Fitting a nanobody to a HAD-IB family hydrolase

A protein surface that mixes aromatic rings with charged side chains poses a chemical problem: a binder must cover the nonpolar patches without stripping water from charges it cannot pair. The site considered here, formed from helices, strands and loops, is such a surface. It belongs to a HAD-IB family hydrolase from a candidate division WOR-3 bacterium, and the sequence shown may be one domain of the protein. All structures and binding effects described here are predicted by computation, and none is measured in a laboratory.

The target sequence is: MSKACFFDLDGTLIPNPSSEVRFLKILFKKLQISPSGVVIWFLESLFKYKNFKNSKAYYHGLKAEHIYKVLKSSQNKIIKAISQKAIDHIEQKRKEGYRLFLITGAPDFIAQVVSDYLKLEGFYASFLEIRNGKYTGKIKGKIPFGKNKEFILKEIARREGIELKNSITYADHHKDIHFLEASGIFFAVNPTKKLRKIVPQNQILIWD

The starting nanobody is: EVQLVESGGGLVQAGGSLRLSCVASGITDDLNAMAWYRQPPGNERDWVATITVGFGSYADSVKGRFTVSRDNAKNTLYLQMNSLEPEDTATYYCWDYLRQIWGQGTLVTVSS

This is the structural model for those sequences.
Amino acid sequence: MSKACFFDLDGTLIPNPSSEVRFLKILFKKLQISPSGVVIWFLESLFKYKNFKNSKAYYHGLKAEHIYKVLKSSQNKIIKAISQKAIDHIEQKRKEGYRLFLITGAPDFIAQVVSDYLKLEGFYASFLEIRNGKYTGKIKGKIPFGKNKEFILKEIARREGIELKNSITYADHHKDIHFLEASGIFFAVNPTKKLRKIVPQNQILIWD
Amino acid sequence: EVQLVESGGGLVQAGGSLRLSCVASGITDDLNAMAWYRQPPGNERDWVATITVGFGSYADSVKGRFTVSRDNAKNTLYLQMNSLEPEDTATYYCWDYLRQIWGQGTLVTVSS
Repeated sequence: MSKACFFDLDGTLIPNPSSEVRFLKILFKKLQISPSGVVIWFLESLFKYKNFKNSKAYYHGLKAEHIYKVLKSSQNKIIKAISQKAIDHIEQKRKEGYRLFLITGAPDFIAQVVSDYLKLEGFYASFLEIRNGKYTGKIKGKIPFGKNKEFILKEIARREGIELKNSITYADHHKDIHFLEASGIFFAVNPTKKLRKIVPQNQILIWD
Repeated sequence: EVQLVESGGGLVQAGGSLRLSCVASGITDDLNAMAWYRQPPGNERDWVATITVGFGSYADSVKGRFTVSRDNAKNTLYLQMNSLEPEDTATYYCWDYLRQIWGQGTLVTVSS
């Protein structure tokens, strides 16, 4: 009965550079990233590439309160990065009765800012582990990447009574092909070269 | 398993206040992103407020009147509702973003 739109964030609603890169640039300027967090991230990327998506080590040891303070003072820069074409499309789909969801690898606090601004019904993001008010650098739950995005989308649809054959998925990257194909309709938004080669032209959108 | 149980609902006069609680049981770690939603009689569920650690956001209709907060020691999420209006009448639900589970809801009725 119910139909929905499922959006990826980075590369899709927000053209490159990603929302997280935009946030980290501000954070670096205002706050020092802990040396241990930078070292942990570097080592994990060098030795555990396939596991790199399972961590956000650059947040290690940072106080969650501090991150949120920087976010509140800078959230307008993230909001301004959202494509106007994406905003217009979302409003059109809302008028057409689509329920609106975000599924993103971005940190939960960034997803919260975007979801609030766009009045989305809900989101699933990289939920960062916090212990004693500080980030550990680990991600809890399913990591919204690759096949996990498809799994997460299907679980939302099952729980919410959403009919996927009349629903729409949106993403930019060829690694998200399973996510895109999980609903009956999909659009490749600002697609990577590999994705552009395998998607019909009439299913390509450019949201700059 | 993990369950969310809301409480604190009831009948209140317009202009009054209520404090809702959502207790998470079966939790072995800190709460993550949490939200309050509400379902007015005969209507669809609407988003009310979201909190991560230390950062709350609100629907326009409740800004300045409602405050979301949490007590991690008690695994409890709160919604302080002030200056209540009849339009706030709804069943209020707690939502756990990480675990993708709803509470059972607590009814708030605001009389004129």

Numbering runs sequentially along each chain and follows no antibody scheme. Every mutation is in the nanobody, and each trial is compared with the parent, the best design up to that point.

In the starting model, the nanobody's first binding loop, CDR1, lies by the target's Phe127 and Lys140. CDR2 meets the helices bearing the target's Tyr68 and Gln112, and CDR3 reaches its Phe123, Phe127 and Arg159.

Trial 1 changes asparagine 32 to glutamate in CDR1, with tryptophan 95 to leucine and leucine 98 to proline in CDR3. Predicted affinity falls sharply, and no reliable complex emerges. In the parent, Asn32 hydrogen-bonds to the backbone of the target's Leu128, Trp95 rests against its Arg159, and Leu98 touches its Phe127 and Lys140. A new charge, a lost ring or a constrained backbone could each be responsible.

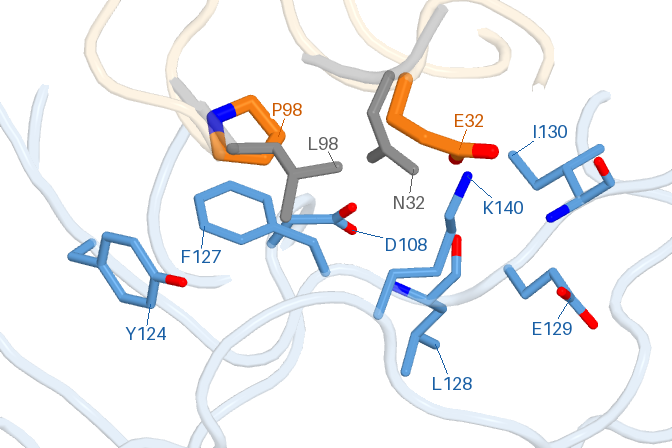
Asparagine 32 to glutamate and leucine 98 to proline are overlaid on the parent's pose near the target's Phe127, Leu128 and Lys140, with old side chains gray, new ones orange and target residues blue. Here and below, any dashes link polar atoms that lie close in one sampled model; the discussion ignores those that don't recur across predictions.

Trial 2 combines valine 53 to aspartate and glycine 54 to aspartate in CDR2 with tyrosine 97 to valine in CDR3. The calculation strongly disfavors it, and the nanobody docks differently. Val53 lies against the target's Ala64, Tyr68 and Ile130, whereas Asp53 bonds to the backbone of its Gly133. Asp54 finds no lasting partner, and Val97 keeps the tyrosine's neighbors. Charge may suit the nonpolar patch poorly, though no mutation is tested alone.

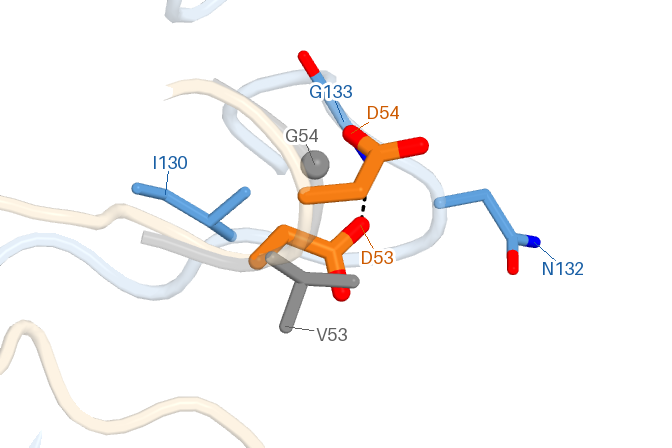
Valine 53 to aspartate and glycine 54 to aspartate are shown by the target's Ile130, Asn132 and Gly133, with the parent overlaid on the new pose.

Trial 3 changes tyrosine 97 to lysine. The variant comes out far behind in the prediction, with no dependable placement. The tyrosine packs against the target's Phe123 and Phe127, where an ammonium group would probably lose water without gaining an opposite charge.

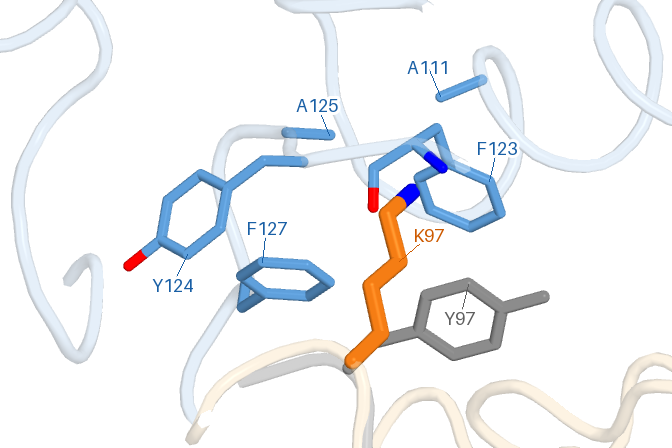
Tyrosine 97 to lysine is overlaid on the parent's pose beside the target's Phe123 and Phe127.

Trial 4 changes phenylalanine 55 to threonine in CDR2, and predicted affinity falls. The threonine touches and hydrogen-bonds to the target's Tyr68, but gives up the packing and backbone hydrogen bond that Phe55 has with the target's Gln112. The nanobody's Val53 also leaves the target's Ala64. A shift in how the loop sits may explain the loss.

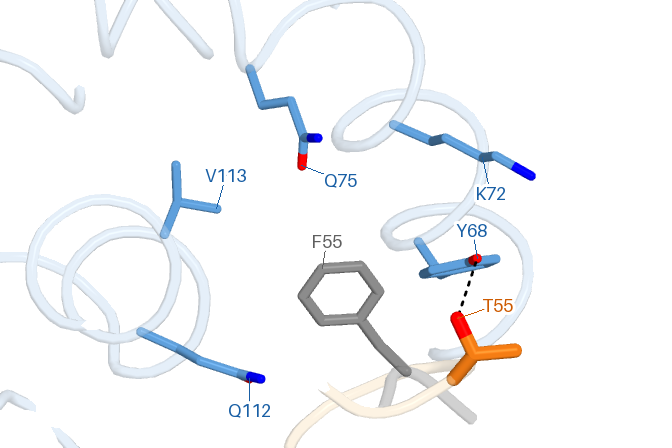
Phenylalanine 55 to threonine is shown with the target's Tyr68 and Gln112.

Trial 5 brings together aspartate 29 to serine in CDR1, phenylalanine 55 to leucine and leucine 98 to tyrosine. Predicted affinity is about unchanged, and the parent stays. The pose, however, is different. Position 29 loses its salt bridge to the target's Lys140, Leu55 moves to the target's Tyr124, Ile152 and Glu155, and Tyr98 settles on its Leu71, Gln112 and Val113. The tie therefore says little about these mutations in the original pose.

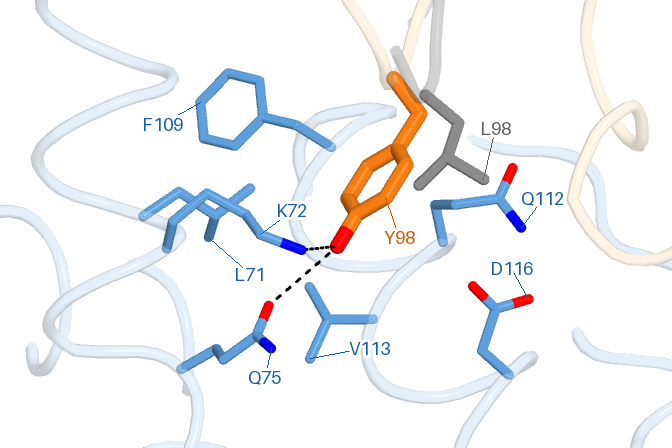
Leucine 98 to tyrosine is shown among the target's Leu71, Gln75, Gln112 and Val113, with the parent overlaid on the new pose.

Trial 6 changes alanine 33 to lysine in CDR1. It is heavily disfavored by the calculation, which yields no convincing pose. The alanine sits against the target's Phe127, in a space that probably cannot take a long, charged side chain.

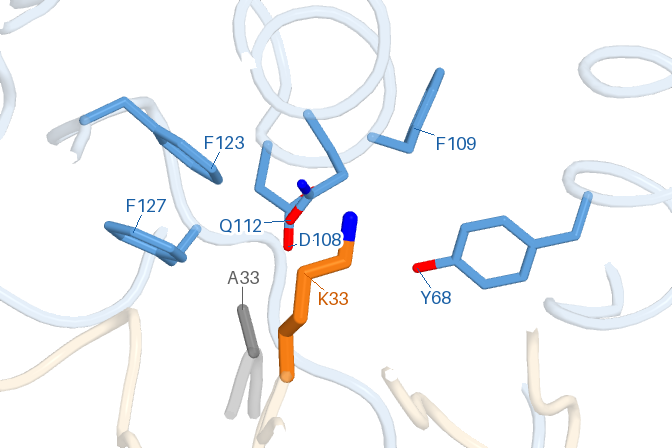
Alanine 33 to lysine is shown with the target's Asp108, Gln112 and Phe127.

Trial 7 changes leucine 98 to glutamine. Predicted affinity rises, and this variant becomes the parent. Glutamine touches the target's Phe127 and Lys140 just as leucine does, and may be more comfortable beside the charged lysine. The new contacts appear in CDR1, where Asp29 meets the target's Glu129, and Asp30 packs against its Arg131 and bonds to the backbone of its Asn132. Although framework Tyr37 loses a hydrogen bond to the target's Glu121, a closer CDR1 fit may outweigh that.

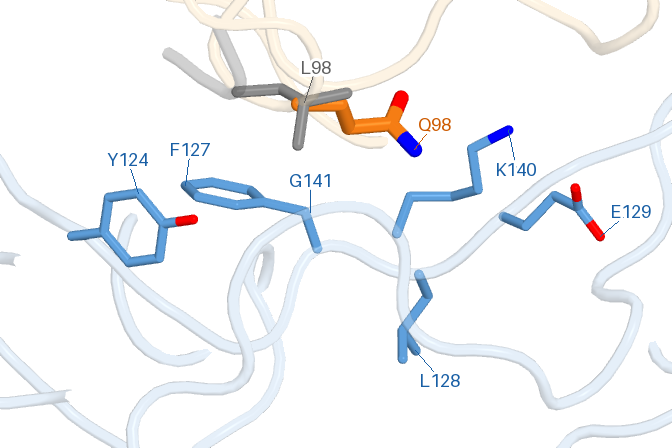
Leucine 98 to glutamine is shown beside the target's Phe127 and Lys140.

Trial 8 introduces asparagine 32 to tyrosine, threonine 52 to proline in CDR2, and glutamine 98 to leucine. The prediction puts it far behind and cannot place it reliably. In the parent, Asn32 hydrogen-bonds to the target's Asp108 and Leu128, and Thr52 bonds to its Gln112. Proline has neither a hydroxyl nor a backbone NH, and tyrosine may be too bulky, but their effects are entangled with the reversal of the previous gain.

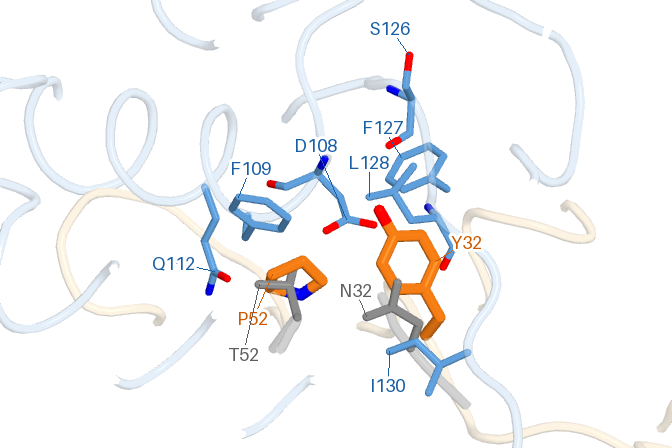
Asparagine 32 to tyrosine and threonine 52 to proline are overlaid on the parent's pose near the target's Asp108, Gln112 and Leu128.

Trial 9 changes aspartate 29 to isoleucine and aspartate 30 to asparagine in CDR1, along with glycine 54 to arginine. Predicted affinity falls steeply, leaving no credible complex. The parent's Asp29 pairs with the target's Lys140, and Asp30 bonds along the target's backbone at Ile130, Asn132 and Gly133. Losing these acids beside a loop bearing basic residues is a plausible cause, as is placing arginine where glycine only grazes the target's Tyr68.

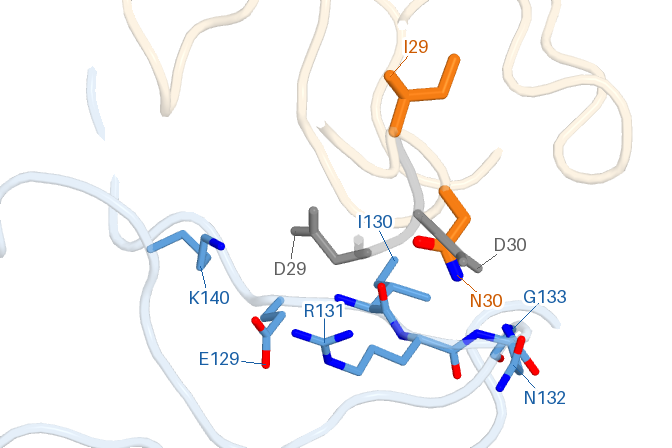
Aspartate 29 to isoleucine and aspartate 30 to asparagine are overlaid on the parent's pose by the target's Arg131, Asn132 and Lys140.

Trial 10 pairs aspartate 29 to serine with serine 57 to tyrosine and tyrosine 58 to alanine, both in CDR2. The calculation strongly disfavors the set and finds no trustworthy pose. Besides removing the acid that pairs with the target's Lys140, it puts a large ring where Ser57 bonds to the target's Gln112 and Asp116. Tyr58 hardly meets the target, but could support its own loop. The causes cannot be separated.

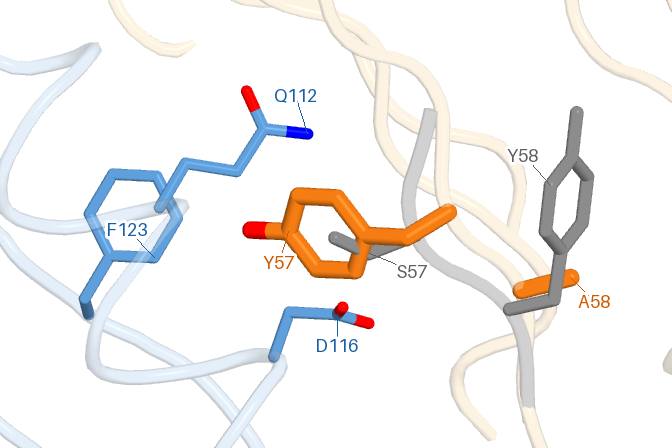
Serine 57 to tyrosine and tyrosine 58 to alanine are overlaid on the parent's pose near the target's Gln112 and Asp116.

Trial 11 changes threonine 28 to aspartate in CDR1, phenylalanine 55 to tyrosine and glutamine 98 to alanine. It comes out ahead in the prediction, and all three mutations pass into the new parent. Asp28 turns a side-chain hydrogen bond with the target's Arg131 into a salt bridge. Tyr55 keeps the phenylalanine's packing and adds a hydrogen bond to the target's Asp116, while the nanobody's Ser57 loses its own bond to that residue. Ala98 still touches the target's Phe127 and Lys140. The pairings make chemical sense, but no single mutation can be credited.

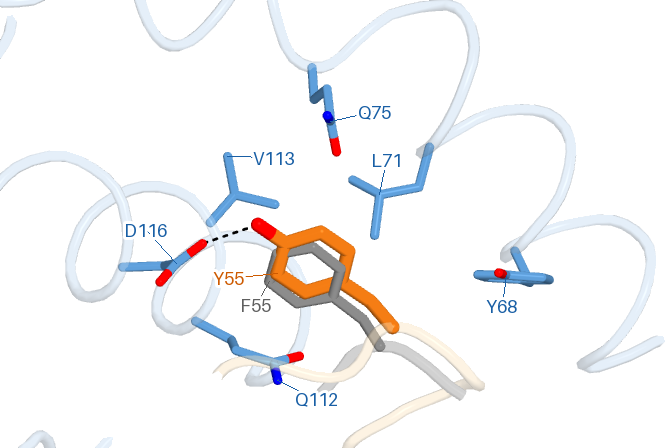
Phenylalanine 55 to tyrosine is shown with the target's Tyr68, Gln112, Val113 and Asp116.

Trial 12 changes tyrosine 55 to leucine. Predicted affinity holds about level, so the parent is retained. Leucine keeps the contact with the target's Tyr68 and the backbone bond to its Gln112, but no longer reaches Val113 or Asp116 on the target. The tyrosine's extra contacts seem to add little.

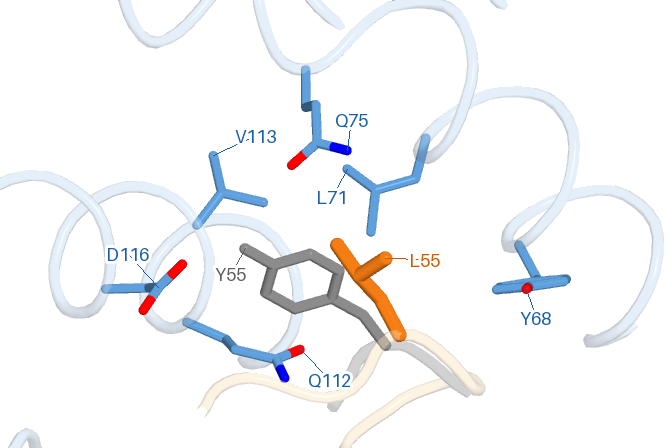
Tyrosine 55 to leucine is shown with the target's Tyr68, Gln112 and Asp116.

Trial 13 changes tyrosine 97 to arginine, and the variant falls far behind in the prediction. Arginine still lies against the target's Phe123 and Phe127, but the nanobody's Thr50 and Tyr55 lose their backbone bonds to the target's Gln112. Cations can pair with aromatic rings, yet here the charge appears to cost more than it returns and may unsettle CDR2.

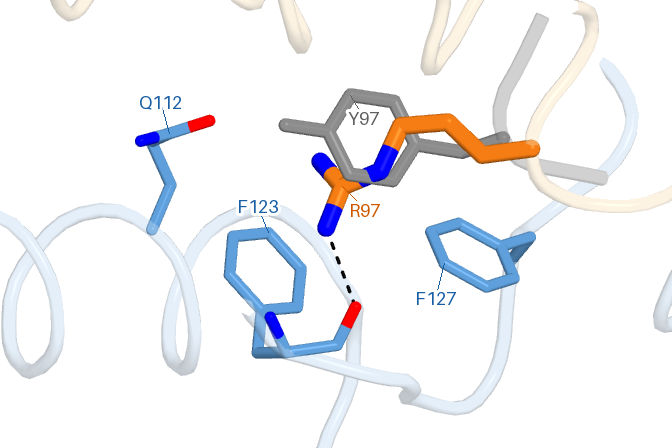
Tyrosine 97 to arginine is shown with the target's Gln112, Phe123 and Phe127.

Trial 14 combines aspartate 29 to asparagine with threonine 50 to arginine and tyrosine 55 to glycine in CDR2. The result is disfavored by the calculation. Asn29 loses the salt bridge to the target's Lys140. Arg50 gains one to the target's Asp116 but abandons its Gln112, and Gly55 retains only the backbone bond to that glutamine. A new salt bridge thus does not guarantee a net gain.

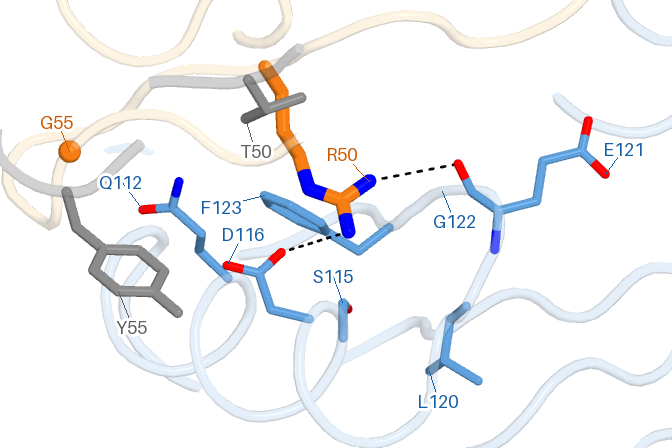
Threonine 50 to arginine and tyrosine 55 to glycine are shown near the target's Gln112, Asp116, Glu121 and Phe123.

Trial 15 changes tyrosine 97 to methionine. The calculation shows no clear preference, and the parent stands. Methionine covers the target's Phe123 and Phe127 as tyrosine does, which suggests that a sizable uncharged side chain suffices and a ring is optional.

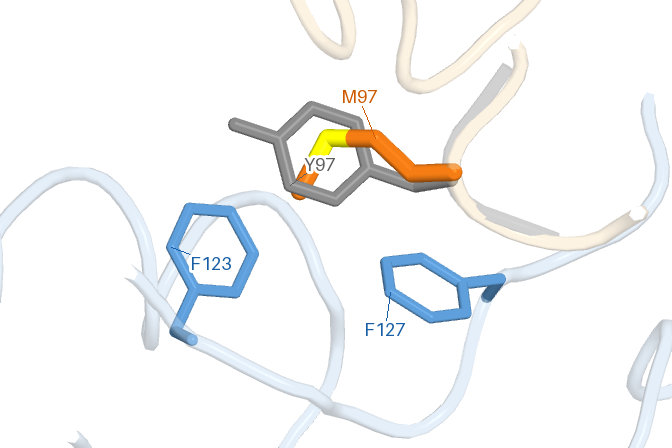
Tyrosine 97 to methionine is shown against the target's Phe123 and Phe127.

Trial 16 changes tyrosine 55 to glycine alone. It draws level in the prediction and is not carried forward. The side-chain contacts vanish, but the backbone bond to the target's Gln112 survives, and neighboring Gly54 gains one to the target's Lys72. Backbone placement may matter most here, since threonine loses the Gln112 bond and fares worse. The loss in trial 14 now points toward position 29, position 50 or the combination.

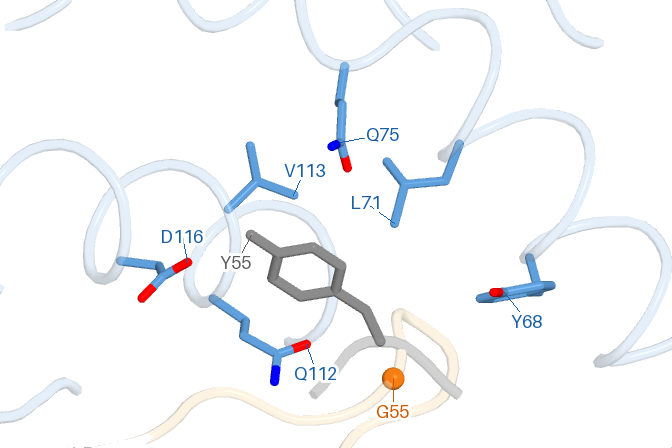
Tyrosine 55 to glycine is shown with the target's Tyr68, Gln112 and Asp116.

Trial 17 changes tyrosine 97 to lysine in the current parent. Predicted affinity falls, though less steeply than in trial 3. Lysine stays against the target's Phe123 and Phe127, while the nanobody's Thr50 loses hold of the target's Gln112. Set beside methionine, which is similar in size, lysine implicates the charge.

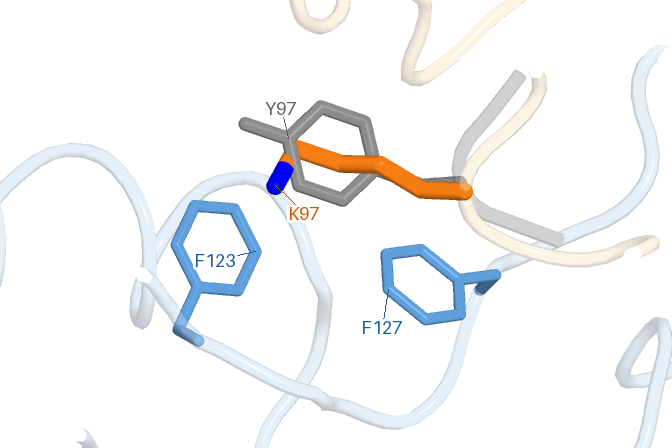
Tyrosine 97 to lysine is shown against the target's Phe123 and Phe127.

Trial 18 changes aspartate 28 to glycine, aspartate 30 to asparagine and alanine 98 to isoleucine. The calculation strongly disfavors it and settles on no reliable pose. Glycine cannot form the salt bridge to the target's Arg131, asparagine may alter the bonds to its Asn132 and Gly133, and isoleucine returns nonpolar bulk beside its Lys140. Any of these could contribute.

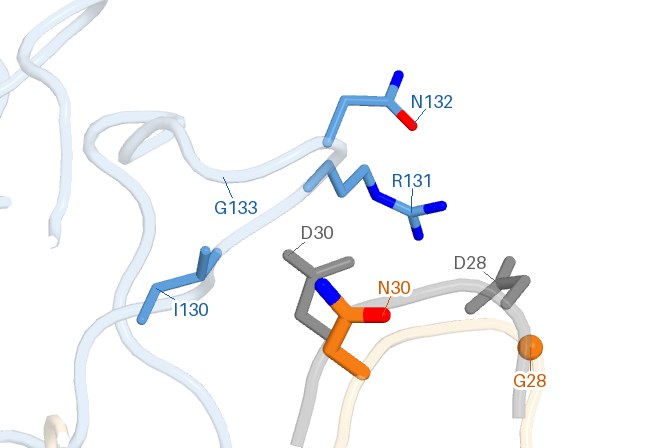
Aspartate 28 to glycine and aspartate 30 to asparagine are shown by the target's Ile130, Arg131, Asn132 and Gly133.

The best design overall is that of trial 11, which differs from the start by threonine 28 to aspartate, phenylalanine 55 to tyrosine and leucine 98 to alanine. It comes out far ahead of the starting nanobody in the prediction, with a confidently modelled interface.

Its sequence is: EVQLVESGGGLVQAGGSLRLSCVASGIDDDLNAMAWYRQPPGNERDWVATITVGYGSYADSVKGRFTVSRDNAKNTLYLQMNSLEPEDTATYYCWDYARQIWGQGTLVTVSS

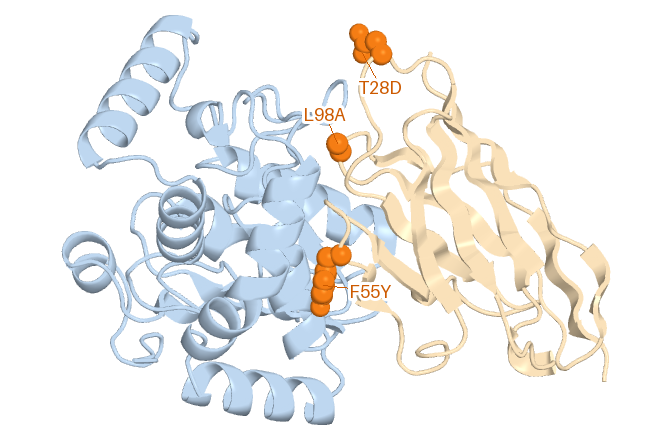
The final complex is shown with the target pale blue, the nanobody pale orange and the side chains that differ from the start as orange spheres.

The predictions favor an acidic CDR1, with Asp28 facing the target's Arg131, Asp29 its Lys140 and Asp30 the backbone of its loop, although these residues are only ever changed alongside others. Around the target's Phe123 and Phe127, they favor tyrosine or methionine at nanobody position 97, alanine over lysine at 33, and glutamine over leucine at 98, where the best design carries alanine.

In CDR2, the favored model keeps nonpolar Val53 against the target's Ala64 and Tyr68, and small hydroxyl-bearing residues at 50, 52 and 57 around the target's Gln112. Position 55 accepts tyrosine, leucine or glycine, each with its backbone bonded to that glutamine. The clearest things to avoid, by these predictions, are threonine at 55 and a positive charge at 33 or 97, against the target's exposed phenylalanines.